Side-chain replacements in a nanobody against a DUF3173 protein

The target is a DUF3173 domain-containing protein from Bacillota. Its site combines helical surface, loops and a short strand near the end of the chain, and the binder is a 126-residue nanobody.

Target sequence: MIKTVTKDDLIELGFSPGTARKIIHTGKVLLVNRGFAIYNNKRIGTIPATIAEELLGIELQKEA

Starting nanobody: QVQLVETGGGLVQPGGSLRLSCTASGFTFSDYMMRWVRQAPGKGLEWLSGISRSGSLTTYADSVKGRFTISRDNAKNTLYLQMNSLQPDDTAVYFCAAGKGGDQDGTNQLAGMDYWGQGTQVTVSS

The predicted pose of the binder on its target:
């Protein structure tokens, strides 16, 4: 089961809404470049937690 | 009269464990995200870990992941840091900090902290 990160999760961690949107967008672009074309879908507003960890250089834990 | 008070520091041998506490007063603790930050002798501030208002989201710097665990008890207005497998380079003054969230531009994990404790000394030495 893949845990995901939303813009609101990132805001809860302290990021501004603009930075949170940039993180989500950058993660989606990364996934498209890796062959996951589903992330071109504008209705998808989340990225896998592992992608957020990679972009931020941190470990992130989210309760289900 | 906002106050954050860290306790639980001390001298420990390498490989040992400590549990730090940070007790808050003068503000609504559950409305604030919390962070642990340390400052080693002669060094700048190093962000270690963060926790969301409810405690449902936690983050860790690569330097401490797997060894440190952040938690909070909103009923007791207390933030915790469980530190395991301590090594000499973990020697530092440890601070807790509180912020409203939503104002950190970029990835600077030290930004947006409204309140800071005075710190507690942790010394790891044989």
């Amino acid at each position: 089961m893949i845990k995901t990160v939303t813009k609101d999760d990132l805001i809860e961690l302290g990021f501004s809404p603009g930075t949170a949107r940039k993180i989500i967008h950058t993660g989606k672009v990364l996934l498209v470049n890796r062959g996951f074309a589903i992330y071109n879908n504008k209705r998808i507003g989340t990225i896998p937690a592992t992608i957020a960890e990679e972009l931020l250089g941190i470990e992130l834990q989210k309760e289900a | 009269q906002v106050q954050l008070v860290e306790t639980g520091g001390g001298l420990v041998q390498p490989g040992g464990s400590l549990r730090l506490s940070c007790t808050a007063s003068g503000f609504t603790f559950s409305d604030y995200m919390m962070r642990w930050v340390r400052q080693a002798p002669g060094k700048g501030l190093e962000w270690l870990s963060g926790i969301s208002r409810s405690g449902s989201l936690t983050t860790y710097a690569d330097s401490v992941k797997g060894r440190f665990t952040i938690s909070r008890d909103n009923a007791k207005n207390t933030l915790y840091l469980q530190m395991n497998s301590l090594q000499p380079d973990d020697t530092a003054v440890y601070f807790c900090a509180a912020g409203k969230g939503g104002d950190q531009d970029g990835t600077n994990q030290l930004a947006g902290m409204d309140y800071w404790g005075q710190g507690t000394q942790v010394t790891v030495s044989s």

Numbering runs sequentially along each chain, with no antibody scheme. At the start, the binder's CDR2 and adjoining framework pair with the backbone of target residues E59 to E63, CDR1 sits by target L13, and CDR3 follows the target loop from G14 to S16. All structures and effects on binding here come from computation, not experiment. Each mutant is built on the best design so far, called the baseline, and compared with it.

1. The first mutant combines R53K in CDR2 with D105T in CDR3. R53 forms a salt bridge with target E12, and D105 hydrogen-bonds to target S16. Introducing the pair sharply decreases predicted affinity. The mutant cannot be placed reliably on the target. Lysine keeps the charge but may lack arginine's reach and hydrogen-bonding geometry, though either replacement could be responsible.

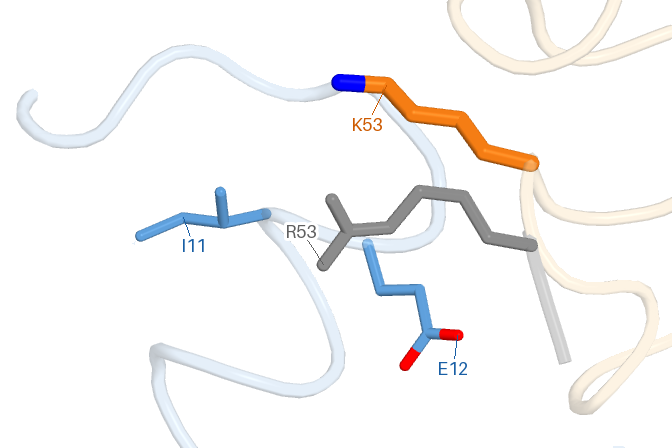
R53K beside target I11 and E12, with the old side chain in gray, the new one in orange and target residues in blue. Dashes in these pictures mark polar contacts in a single prediction; the discussion ignores those that don't recur across predictions.

2. R53K now comes with L57T, also in CDR2. The arginine pairs with target E12, while the leucine rests against target D9 and K62. The result is a large predicted affinity loss, with no dependable bound structure. Suspicion falls on the shared R53K, but threonine also offers less nonpolar surface than leucine.

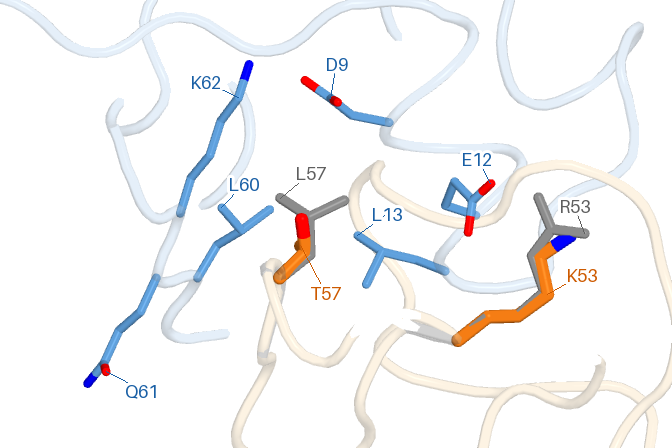
L57T and R53K laid onto the baseline's pose, near target D9, E12, L13 and K62.

3. T58R changes a CDR2 residue whose backbone bonds to that of target Q61, and Q109V changes a CDR3 residue that grazes target F15 and I58. Set against the baseline, this mutant is predicted to be a much weaker binder. Its position on the target is uncertain, so contacts cannot explain the drop or assign it to one replacement.

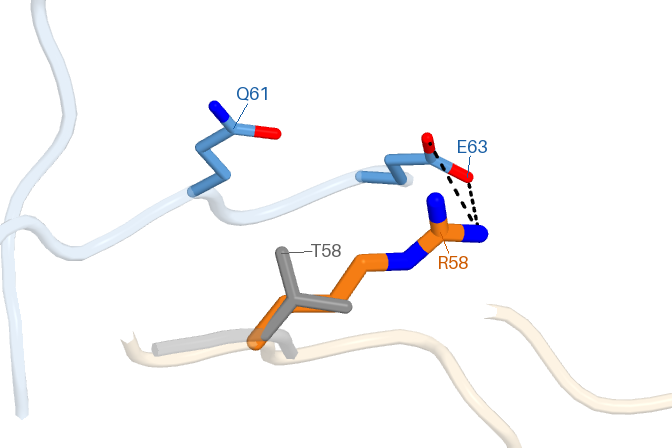
T58R with target Q61 and E63.

4. D103S and Q104P alter neighbors in CDR3. Both original residues make backbone hydrogen bonds to target G14, and Q104 also bonds to target S16 and leans on G14 and F15. Introducing them greatly lowers modelled affinity, and no trustworthy complex emerges. Proline has no backbone NH and restricts the chain's shape, which plausibly disrupts this pairing, although D103S may contribute.

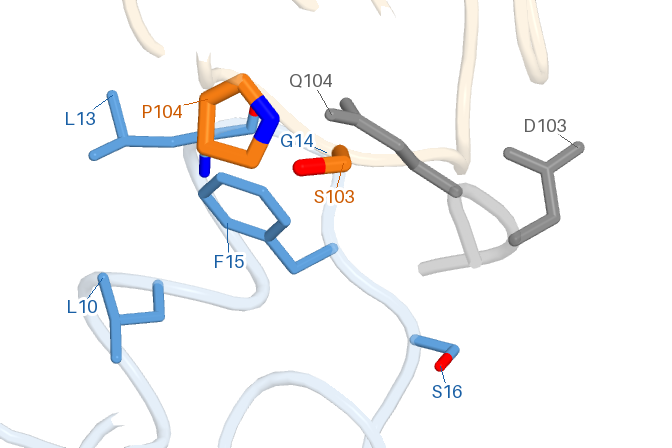
Q104P and D103S superimposed on the baseline's pose, by target L13, G14, F15 and S16.

5. R35K replaces the CDR1 arginine that hydrogen-bonds to the backbone of target L13. The prediction is roughly equal affinity, so the baseline keeps R35. Lysine only brushes L13, and binder M33 loses its packing against target G14. Apparently neither that packing nor the hydrogen bond is essential.

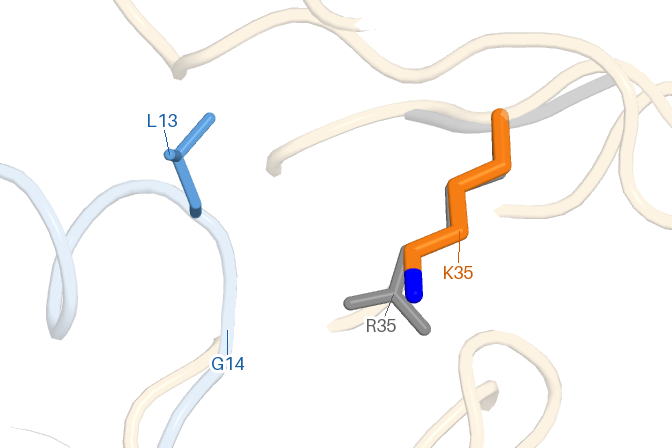
R35K next to target L13 and G14.

6. M33L changes the CDR1 methionine lying against target L13 and G14. Compared with the baseline, the mutant is a stronger predicted binder, and it becomes the new baseline. Leucine makes only glancing contact with target E12, L13 and G14, so the contacts do not explain the gain. A less flexible nonpolar side chain may simply be easier to accommodate.

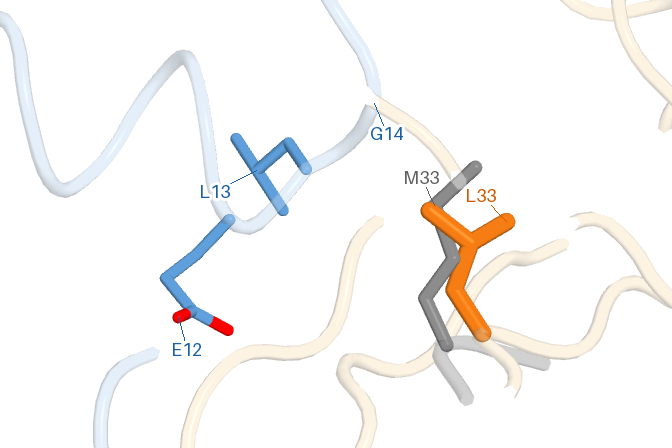
M33L facing target E12, L13 and G14.

7. L33D puts aspartate in place of that leucine, which lightly touches target E12, L13 and G14. Introducing it steeply decreases computed affinity and leaves the binding arrangement unresolved. A short, charged side chain would probably have to shed water here, and it may also be repelled by target E12.

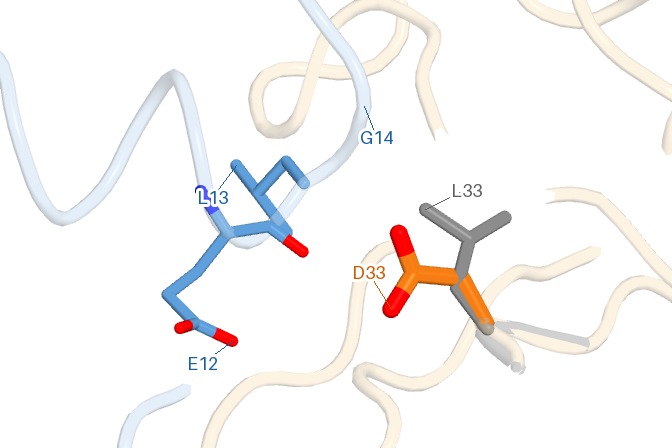
L33D laid onto the baseline's pose, with target E12, L13 and G14.

8. G55K adds a long, positive side chain to a CDR2 position that just reaches target E63. Predicted affinity comes out about level, and the replacement is not kept. Lysine finds no lasting partner on the target and probably stays in solvent. A nearby opposite charge does not guarantee a salt bridge.

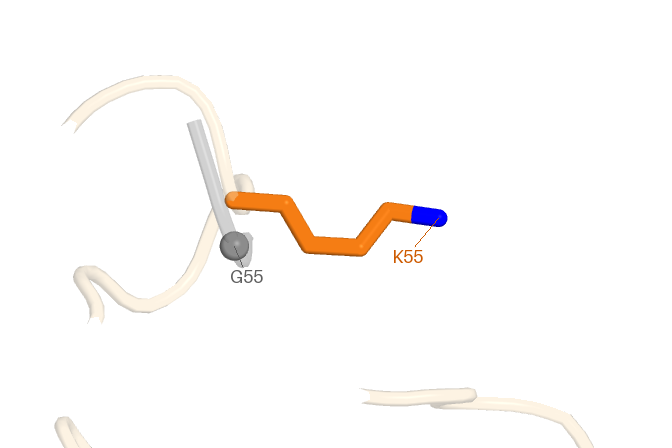
G55K, with no target residue close enough to be drawn.

9. G101P and Q109L both lie in CDR3, where G101 skims target G14 and Q109 skims target F15 and I58. Set against the baseline, this mutant is predicted to bind far more strongly, and both replacements carry forward. P101 packs against target I11 and L109 against target F15. Binder G102 gains a backbone hydrogen bond to target I11, while binder T107 now meets target F15 and I23. Proline may steady the loop as leucine covers nonpolar surface, but their contributions cannot be separated.

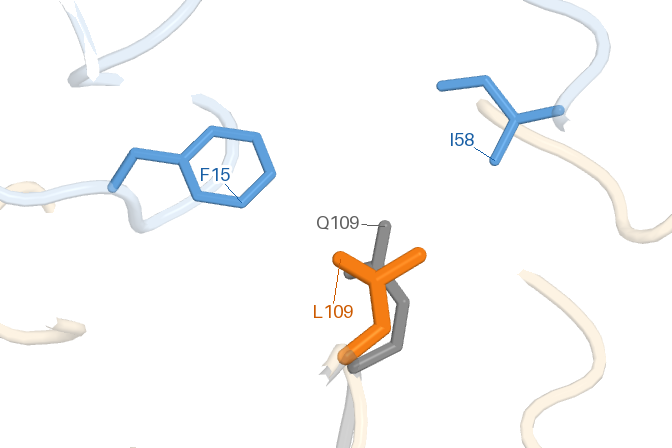
Q109L alongside target F15 and I58.

10. R35W places tryptophan where arginine bonds to the backbone of target L13. This brings a large loss of predicted affinity, with no reliable placement on the target. Since lysine gives up the same hydrogen bond at little cost, the likelier problem is the bulky ring, or perhaps the missing positive charge.

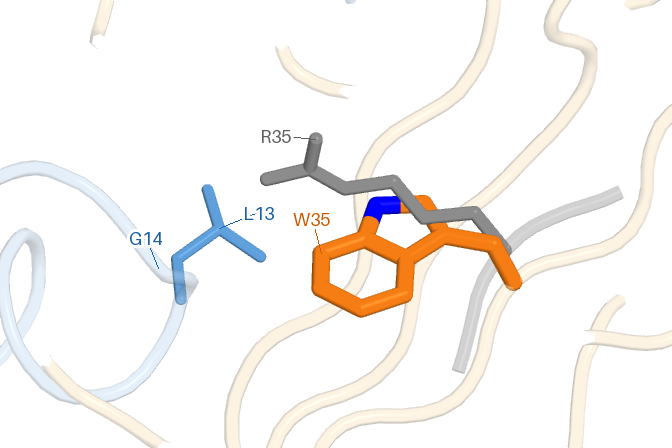
R35W near target L13 and G14.

11. R53Y replaces the salt-bridge partner of target E12, and Q104I replaces a residue that bonds to the backbone of target G14 and S16 and rests on F15. Introducing the two greatly reduces expected affinity. The complex is too uncertain to show new contacts. Tyrosine cannot supply the positive charge, and isoleucine, which branches close to the backbone, may distort CDR3. Either could account for the loss.

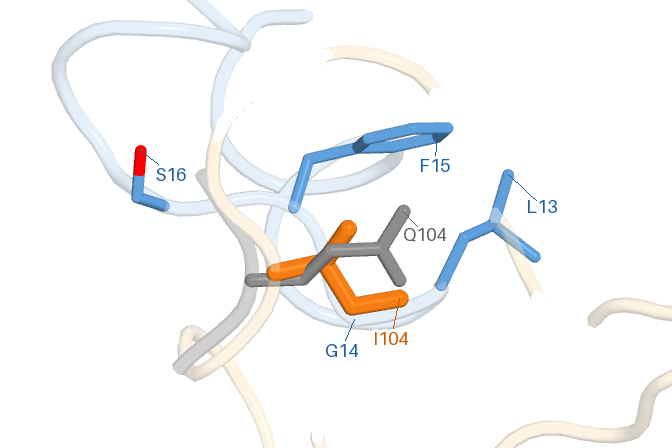
Q104I with target L13, G14, F15 and S16.

12. D103E lengthens an acidic CDR3 residue whose backbone bonds to target G14. Predicted affinity is essentially unchanged, and D103 stays. Glutamate makes the same backbone bond, which suggests that an extra carbon in the side chain matters little to this contact.

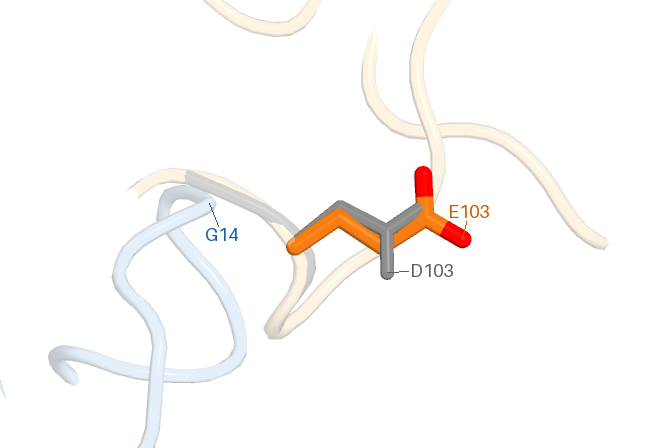
D103E beside target G14.

13. Q104Y comes with D105G. Q104 lies along target G14, F15 and S16, and D105 hydrogen-bonds to target S16. Next to the baseline, this mutant is a far weaker predicted binder. Y104 keeps the backbone bond to S16 but merely packs against G14, and G105 only grazes target S16 and T19. Binder G102 and D103 also lose their backbone bonds to target G14, and binder L57 loses its packing on target L13. A larger ring, a more flexible backbone or both seem to shift the loop out of alignment.

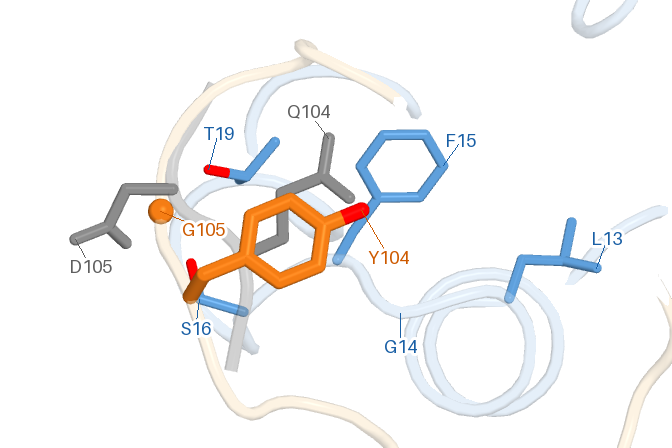
Q104Y and D105G by target G14, F15, S16 and T19.

14. T58H changes the CDR2 threonine that pairs, backbone to backbone, with target Q61. Introducing it leaves modelled affinity about the same, so the baseline stands. Histidine preserves the bond, as is plausible for a contact that uses no side-chain atoms.

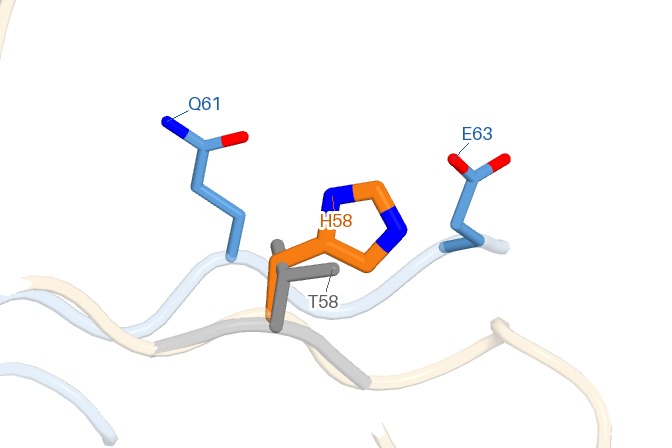
T58H near target Q61 and E63.

15. S56H and T58R alter two CDR2 residues that bond to the backbone of target E63 and Q61, respectively. The pair gives a predicted affinity gain and joins the baseline. Both backbone bonds persist, and no new contact explains the improvement. Added positive charge may suit this acidic part of the target, but neither replacement is tested alone. R58 is evidently tolerated here, hinting that the loss in mutant 3 involves Q109V or the different surrounding sequence.

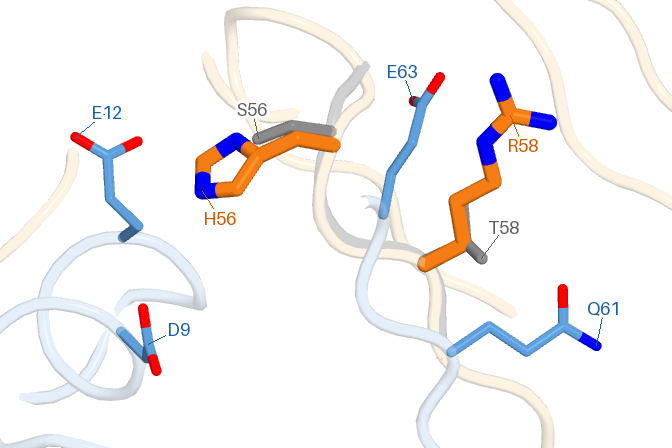
S56H and T58R with target D9, E12, Q61 and E63.

16. L33E is paired with Q104G. L33 lightly touches target E12, L13 and G14, while Q104 bonds to target G14 and S16 and leans on F15. Set against the baseline, the mutant is a weaker predicted binder and is dropped. E33 keeps the light contacts, but G104 retains only the bond to G14. Binder G102, D105 and G106 lose their hydrogen bonds to target G14, S16 and T19, respectively, although binder Y60 gains packing on target E59. Glycine probably loosens CDR3, and an acid near target E12 may add to the cost.

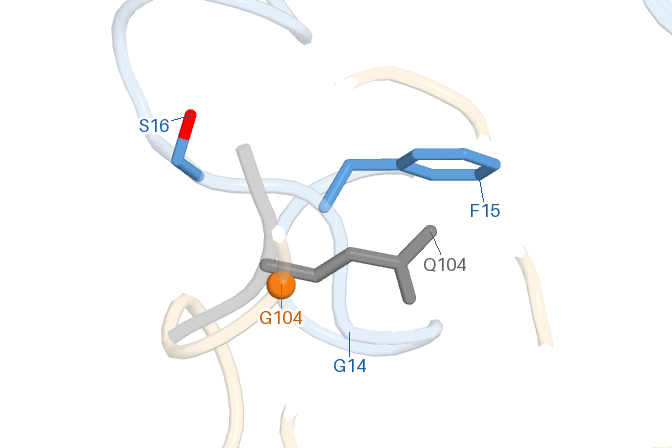
Q104G beside target G14, F15 and S16.

The best design overall is mutant 15, which carries M33L, S56H, T58R, G101P and Q109L and is predicted to bind far more strongly than the starting nanobody.

Final sequence: QVQLVETGGGLVQPGGSLRLSCTASGFTFSDYLMRWVRQAPGKGLEWLSGISRSGHLRTYADSVKGRFTISRDNAKNTLYLQMNSLQPDDTAVYFCAAGKPGDQDGTNLLAGMDYWGQGTQVTVSS

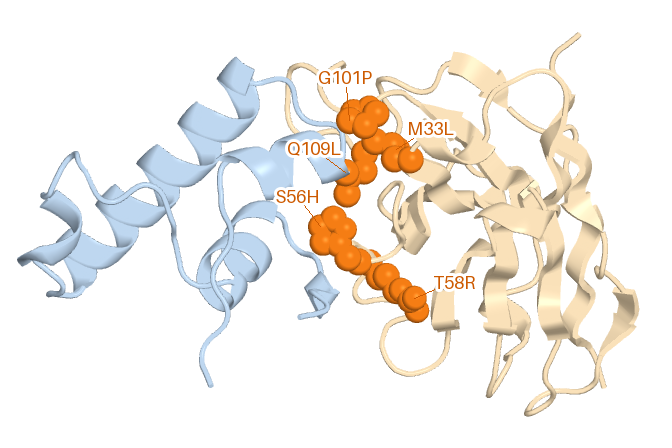
The final complex, with the target in pale blue, the binder in pale orange and side chains that differ from the start as orange spheres.

The predictions favor a binder that matches two stretches of this target's backbone. Binder positions 56, 58 and 60 pair with target E63, Q61 and E59, supported by packing from binder W47, L57, T59 and K65. Position 58 accepts several side chains, and the best combination tried is H56 with R58. In CDR3, positions 102 to 106 hydrogen-bond to target I11, G14, S16 and T19. Around them, the favored design places P101 against target I11, L109 against target F15, and T107 against target F15, I23 and L56.

Elsewhere on the binder, the predictions favor nonpolar leucine at 33, a slender positive side chain at 35, and arginine at 53 facing target E12. They argue against an acid at 33 or tryptophan at 35. R53, Q104 and D105 are best kept, since every mutant that changes one loses predicted affinity, although none of the three is changed alone.